User: The target is a DUF4248 domain-containing protein from Bacteroidaceae.

Target sequence: MKENEHGDGEFRLRIYGKSELACLYFPDRSPETARRNLYRWMYRCPSIREGLAALGHDKHRKFFLKPEVEVIVRGLGEP

Starting minibinder: QNLNIPVSPEFLAVMKPIAEEAFEFTISEEEAARRFRAAYRKQTGLTMTEEDLDDIFMYPDEYFAELEAKLKAQA

Modelled complex:
């Protein structure tokens, strides 16, 4: 049986789609709404904004790279 | 489409407070989106796309910097 919604509690530090990561933080929302909410939360955290800028984050890329995910998680906590 | 939206001091005066409330979390994302759409339609006559909304929420500083630069270029 692969019912692991509760037992899948360990977040893994890896590359994530932007909507994919957002849905981990906001699982009851559509991907678009989750993504917009994630960006609102990230904006309020200067360490995330500064960290992504230092890593050269490409705003047009559909993914957060592993170092970028680490910056986000350090600022917001694990989803 | 390559058409730029019209930009005025009134447009910025309406849109910026909505963004401030959205990013200070005094309104929900859904309420902010509703207000952005209504203000955009009233000021431009155009329907705001989902991509336009993404630009505000994901890149608010760039969005408003571009509008401010456009307004200055028109003066």
């Amino acid at each position: 049986m692969k019912e692991n919604e509760h037992g899948d509690g360990e977040f893994r530090l890896r590359i994530y789609g932007k909507s994919e990561l957002a849905c981990l933080y906001f699982p009851d929302r559509s991907p678009e709404t989750a993504r917009r909410n994630l960006y609102r939360w990230m904006y309020r955290c200067p360490s995330i904004r500064e960290g992504l800028a230092a890593l050269g984050h490409d705003k047009h890329r559909k993914f957060f790279l592993k170092p970028e995910v680490e910056v986000i998680v350090r600022g917001l906590g694990e989803p | 489409q390559n058409l730029n939206i019209p930009v005025s001091p009134e447009f910025l005066a309406v849109m910026k407070p909505i963004a401030e409330e959205a990013f200070e979390f005094t309104i929900s994302e859904e309420e902010a989106a509703r207000r952005f759409r209504a203000a955009y339609r009233k000021q431009t006559g155009l329907t705001m796309t989902e991509e336009d909304l993404d630009d505000i929420f994901m890149y608010p500083d760039e969005y408003f910097a571009e509008l401010e630069a456009k307004l200055k270029a028109q003066a």

Expert: All structures and binding outcomes discussed here are computed, not measured.

User: The binder's loop residue F25 rests against target R40, W41 and R44, and its E29, in helix 2, against target R36 and N37. What do F25Q and E29K together do to complex formation?

Expert: Complex formation is predicted to be strongly disfavoured, with no reliable bound arrangement. Losing an aromatic ring and adding positive charge near arginines could both hurt, but their effects cannot be separated. The starting sequence remains the working design.

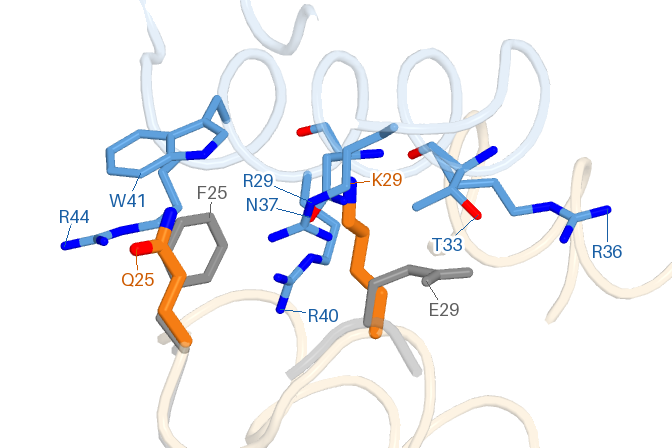
F25Q and E29K overlaid on the earlier pose, with old side chains gray, new ones orange, and target residues, including R36, R40 and W41, blue. Dashes in these pictures mark polar contacts in a single prediction; the description keeps to bonds found in a majority of the models.

User: I only want mutations that improve binding. Does E29D with F57R qualify? Binder E29 lies against target R36 and N37, and binder F57, in helix 3, against target R36 and R40.

Expert: It doesn't; predicted binding falls sharply, and the binder's placement becomes uncertain. An arginine facing target arginines is a plausible cause, though the shorter acid at position 29 may contribute.

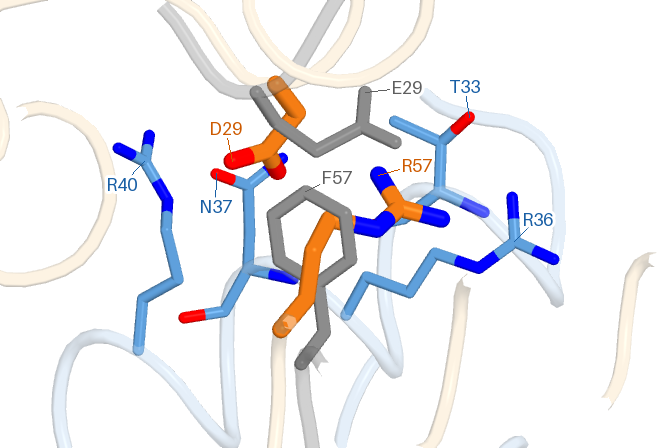
E29D and F57R overlaid on the earlier pose, near target R36, N37 and R40.

User: Binder E50, in helix 3, makes a salt bridge and a backbone hydrogen bond with target R36. Should I expect E50H to leave binding intact, or change it?

Expert: Expect it to stay about the same. Histidine hydrogen-bonds to target R36, which suggests that a salt bridge is dispensable here. The working design keeps E50.

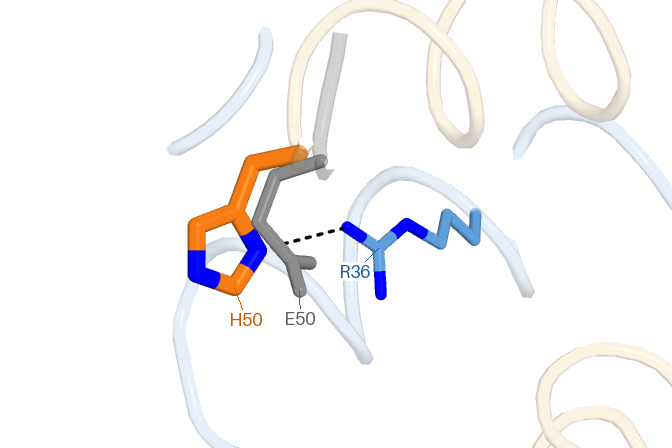
E50H beside target R36.

User: Binder D54, also in helix 3, forms salt bridges with target R35 and R36. Does D54Y improve complementarity?

Expert: No, predicted binding is far worse, and no dependable complex emerges. A bulky, neutral tyrosine probably cannot replace a small acid that pairs with neighbouring arginines.

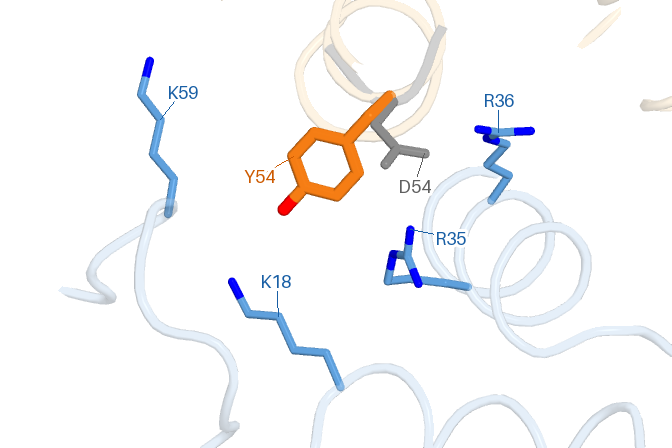
D54Y overlaid on the earlier pose, near target K18, R35, R36 and K59.

User: Predict the outcome of E50D with D54F. Both original binder acids pair with target R36, and D54 also with target R35.

Expert: Complex formation is predicted to be strongly disfavoured, leaving no trustworthy contacts to inspect. E50D preserves its charge, so the earlier D54Y result makes position 54 the likelier culprit, without clearing E50D.

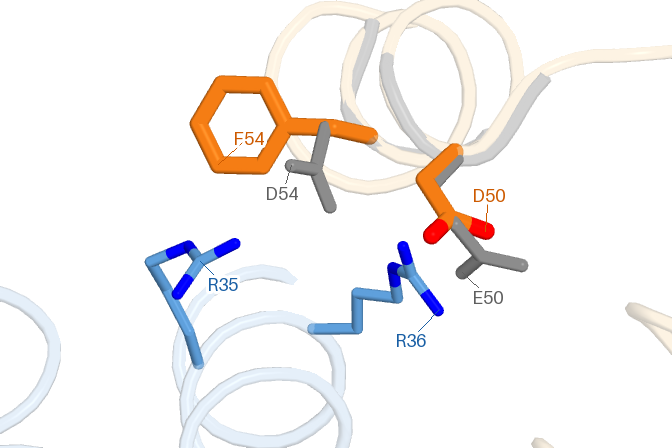
E50D and D54F overlaid on the earlier pose, beside target R35 and R36.

User: In binder helix 3, L53 leans on target R36, and F57 on target R36 and R40. Does L53Q with F57R qualify as an improvement?

Expert: It doesn't; modelled binding drops steeply, with no convincing docked position. Both mutations replace nonpolar surface that probably cradles target R36. Both designs containing F57R fare badly, although neither isolates it.

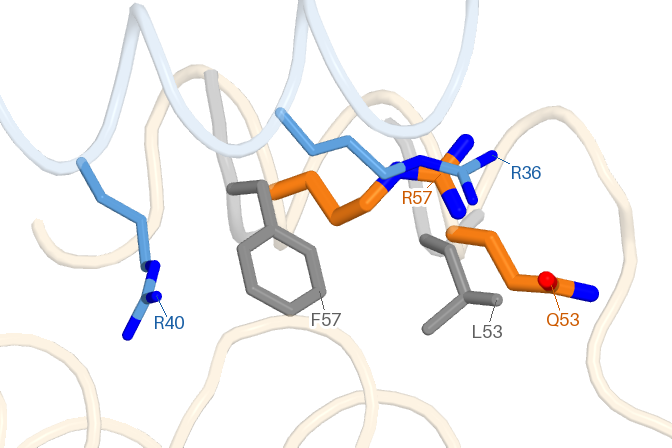
L53Q and F57R overlaid on the earlier pose, beside target R36 and R40.

User: Binder P60 opens helix 4 and sits against target Y43. Does P60I leave binding intact, or change it?

Expert: It changes predicted binding much for the worse, and the bound geometry is unresolved. Isoleucine is also nonpolar, so proline's compact ring or its backbone constraint may be what matters.

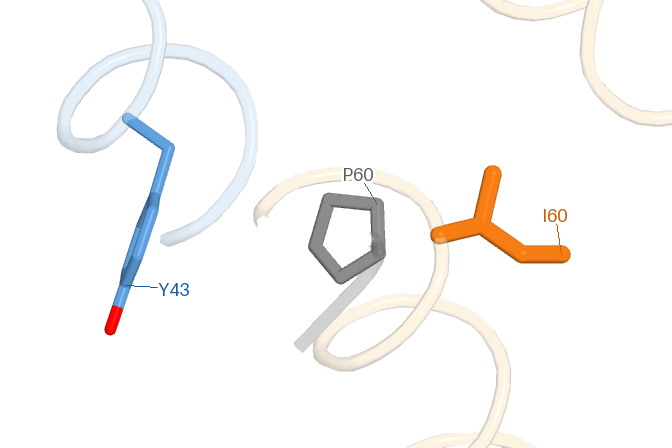
P60I beside target Y43.

User: Does S28Y with P60V improve the fit? Binder S28, in a loop, only grazes target R40, while binder P60 contacts target Y43.

Expert: No, computed binding worsens greatly, and the binder cannot be placed reliably. Valine may share isoleucine's shortcomings, but the tyrosine could also be responsible. The working design is still the starting sequence.

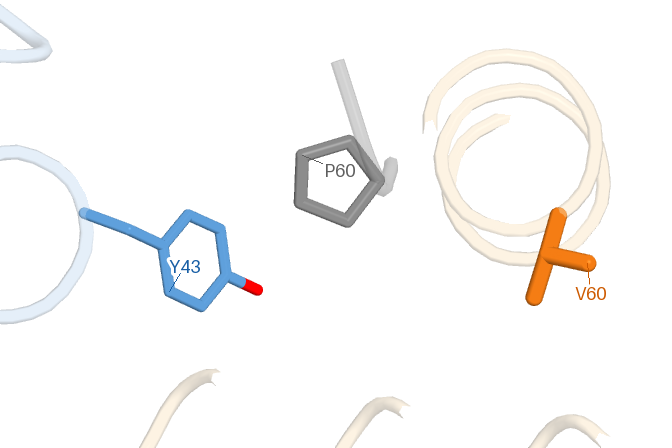
P60V overlaid on the earlier pose, beside target Y43.

User: Binder L53 lies against target R36. How does L53E affect complex formation?

Expert: Complex formation is predicted to be favoured. Glutamate keeps the packing against target R36 and adds a salt bridge, while binder M58 gains contact with target H57 and F64. These gains may outweigh the costs: binder E30 loses its salt bridge to target R29, and binder E50 loses its bonds to target R36 and sits near the like-charged target E32. L53E enters the working design.

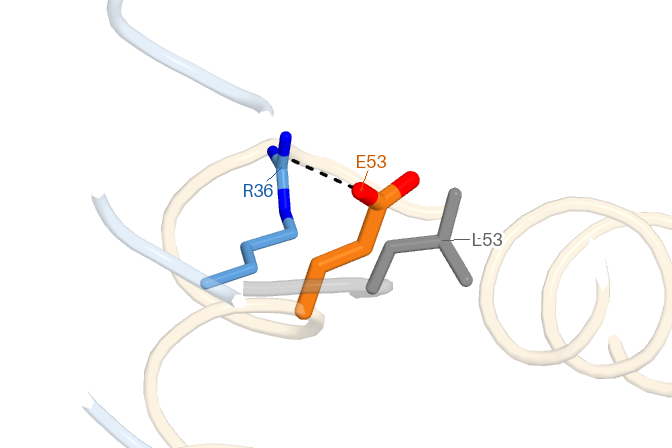
L53E beside target R36.

User: Binder F23, in helix 1, nestles against target R40 and Y43 and has a backbone hydrogen bond to target R44. Does F23Y make the cut?

Expert: It doesn't; predicted binding goes down. Tyrosine keeps the same contacts, so they don't explain the loss. Its hydroxyl may be awkward to accommodate.

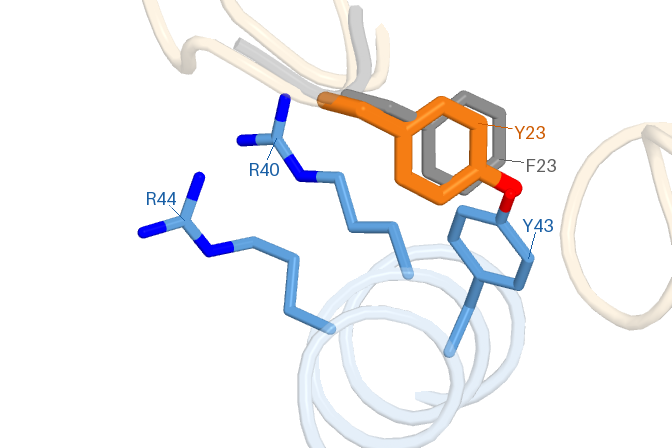
F23Y among target R40, Y43 and R44.

User: Binder D61, in helix 4, touches target Y43 and hydrogen-bonds to it. Should I expect D61E to change binding?

Expert: Binding is predicted to stay essentially intact. Glutamate makes the same interactions, suggesting that either length of acid fits. The working design retains D61.

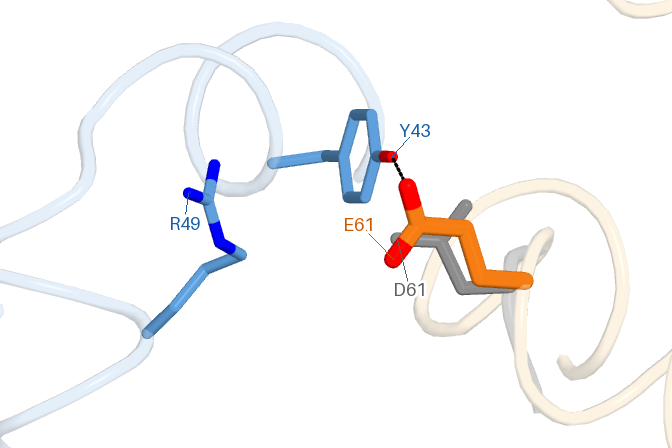
D61E with target Y43 and R49.

User: Binder F25 contacts target R40, W41 and R44. Does F25W improve complementarity there?

Expert: No, modelled binding worsens. Tryptophan retains target R40 and W41 but loses R44, as does the backbone hydrogen bond from binder F23. The larger ring probably shifts this patch, and new contacts elsewhere, such as binder F57 with target R40, apparently don't compensate.

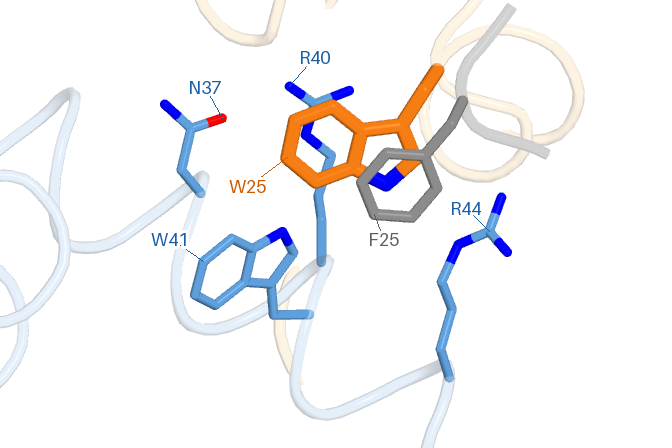
F25W among target N37, R40, W41 and R44.

User: Binder A22, in helix 1, makes a backbone hydrogen bond to target R40. Predict the outcome of A22E.

Expert: Complex formation is predicted to be strongly disfavoured, even though glutamate keeps that bond and adds packing and a salt bridge with target R36. Binder F23 loses its hydrogen bond to target R44, and binder E53 ends up near the negative target E32. Other polar contacts form, so the explanation is incomplete, but a larger residue may disturb how the binder sits.

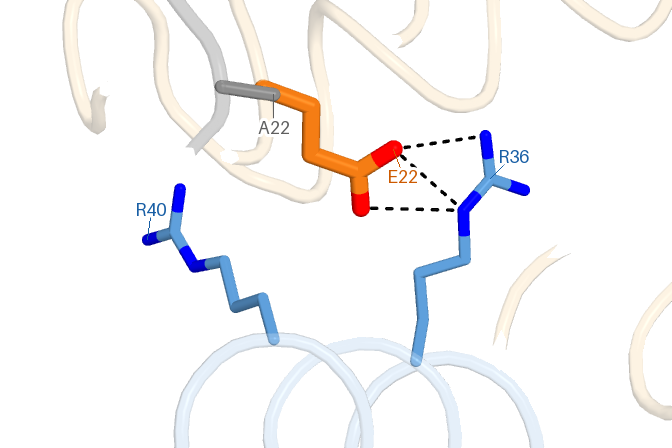
A22E beside target R36 and R40.

User: Binder E24, in helix 1, makes only glancing contact with target R44. Does E24A qualify as an improvement?

Expert: It qualifies; predicted binding goes up. Alanine is just as peripheral, so the contacts offer no explanation, though its preference for helices might steady the segment beside binder F23 and F25. The working design now carries E24A and L53E.

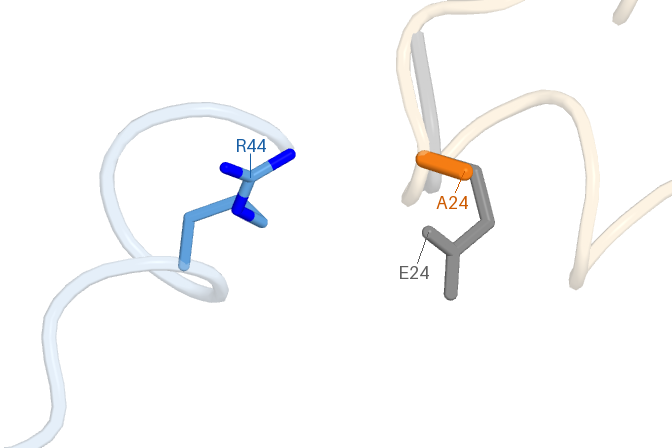
E24A beside target R44.

User: Binder S28 just brushes target R40. Does S28Y alone leave binding intact?

Expert: Predicted binding changes much for the worse, with no credible bound structure. This loop may need a small residue, or serine may cap the start of helix 2. S28Y is thus harmful in the predictions even without P60V.

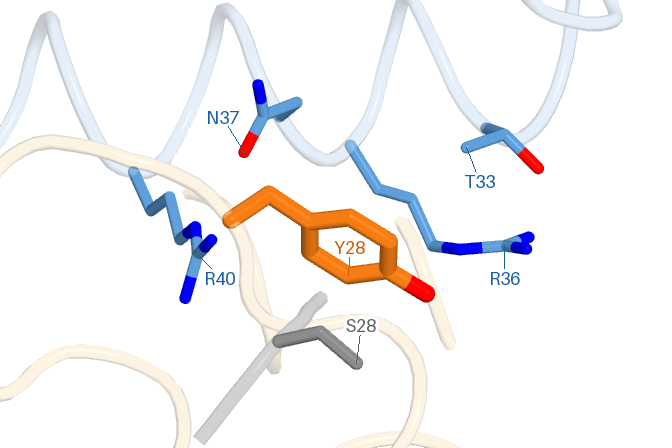
S28Y overlaid on the earlier pose, near target T33, R36, N37 and R40.

User: In the working design, binder F57 rests against target R36 and Y39. Does F57N improve the fit?

Expert: No, computed binding is far weaker. Asparagine still reaches both residues, but a small polar amide probably cannot supply the broad nonpolar face of a phenyl ring.

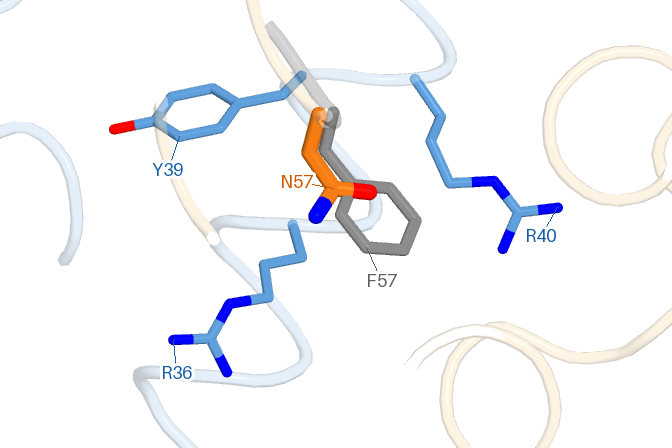
F57N among target R36, Y39 and R40.

User: Binder A33, in helix 2, scarcely reaches target R36, while binder E53 lies against that arginine and forms a salt bridge with it. What do A33V and E53L together do to complex formation?

Expert: It is predicted to be favoured, and both mutations are kept. Valine remains at the fringe of target R36, and leucine keeps the packing without the salt bridge. Binder E50 pairs with target R36 again and escapes target E32, while binder F57 regains target R40. Since L53E helps on its own earlier, valine may provide the gain or alter which residue suits position 53, but no design isolates A33V.

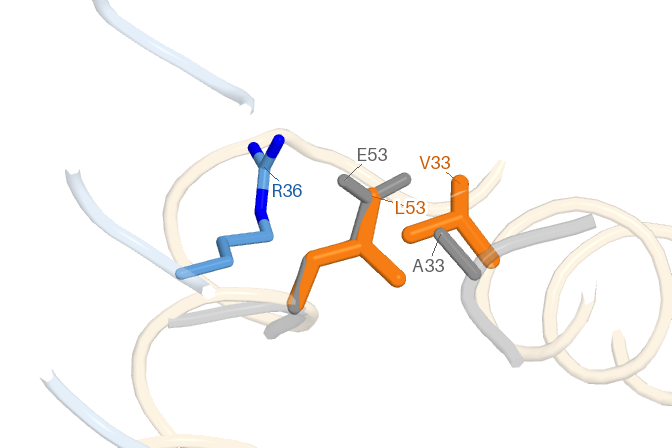
A33V and E53L beside target R36.

User: Which design ranks best overall?

Expert: This latest one, which differs from the start only by E24A and A33V. It is predicted to bind far better than the start, with a confidently modelled interface.

Its sequence: QNLNIPVSPEFLAVMKPIAEEAFAFTISEEEAVRRFRAAYRKQTGLTMTEEDLDDIFMYPDEYFAELEAKLKAQA

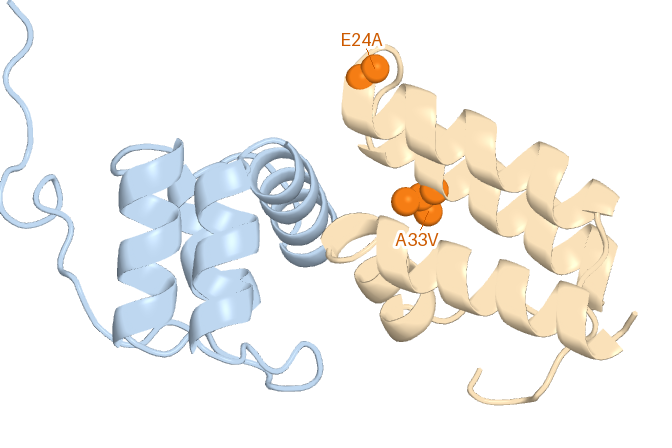
The final complex, with the target pale blue, the binder pale orange, and the E24A and A33V side chains as orange spheres.

User: What does this target want from a binder?

Expert: The predictions favour aromatic packing and well-placed acids against an arginine-rich surface. Binder F23 and F25 cover target R40, W41, Y43 and R44, and binder F57 covers target R36, Y39 and R40. Phenylalanine is preferred at each, even over tyrosine at 23 or tryptophan at 25.

An acid is favoured at binder position 54, facing target R35 and R36. Binder E29 and E50 also pair with target R36, though position 50 tolerates histidine, and position 53 takes leucine or glutamate depending on context. Target Y43 is suited by binder P60 and either acid at 61. Binder D55, M58 and Y59 extend the interface to target loop residues H57, K59 and F64, but no mutation tests them.

Alanine is favoured at binder position 24, as is valine at 33 alongside L53. The predictions argue against enlarging binder A22 or S28, where the backbone at 22 and 27 hydrogen-bonds to target R40, and against replacing binder P60 with a branched residue. Positive charge facing the target's arginines also looks best avoided, although that evidence comes only from paired mutations.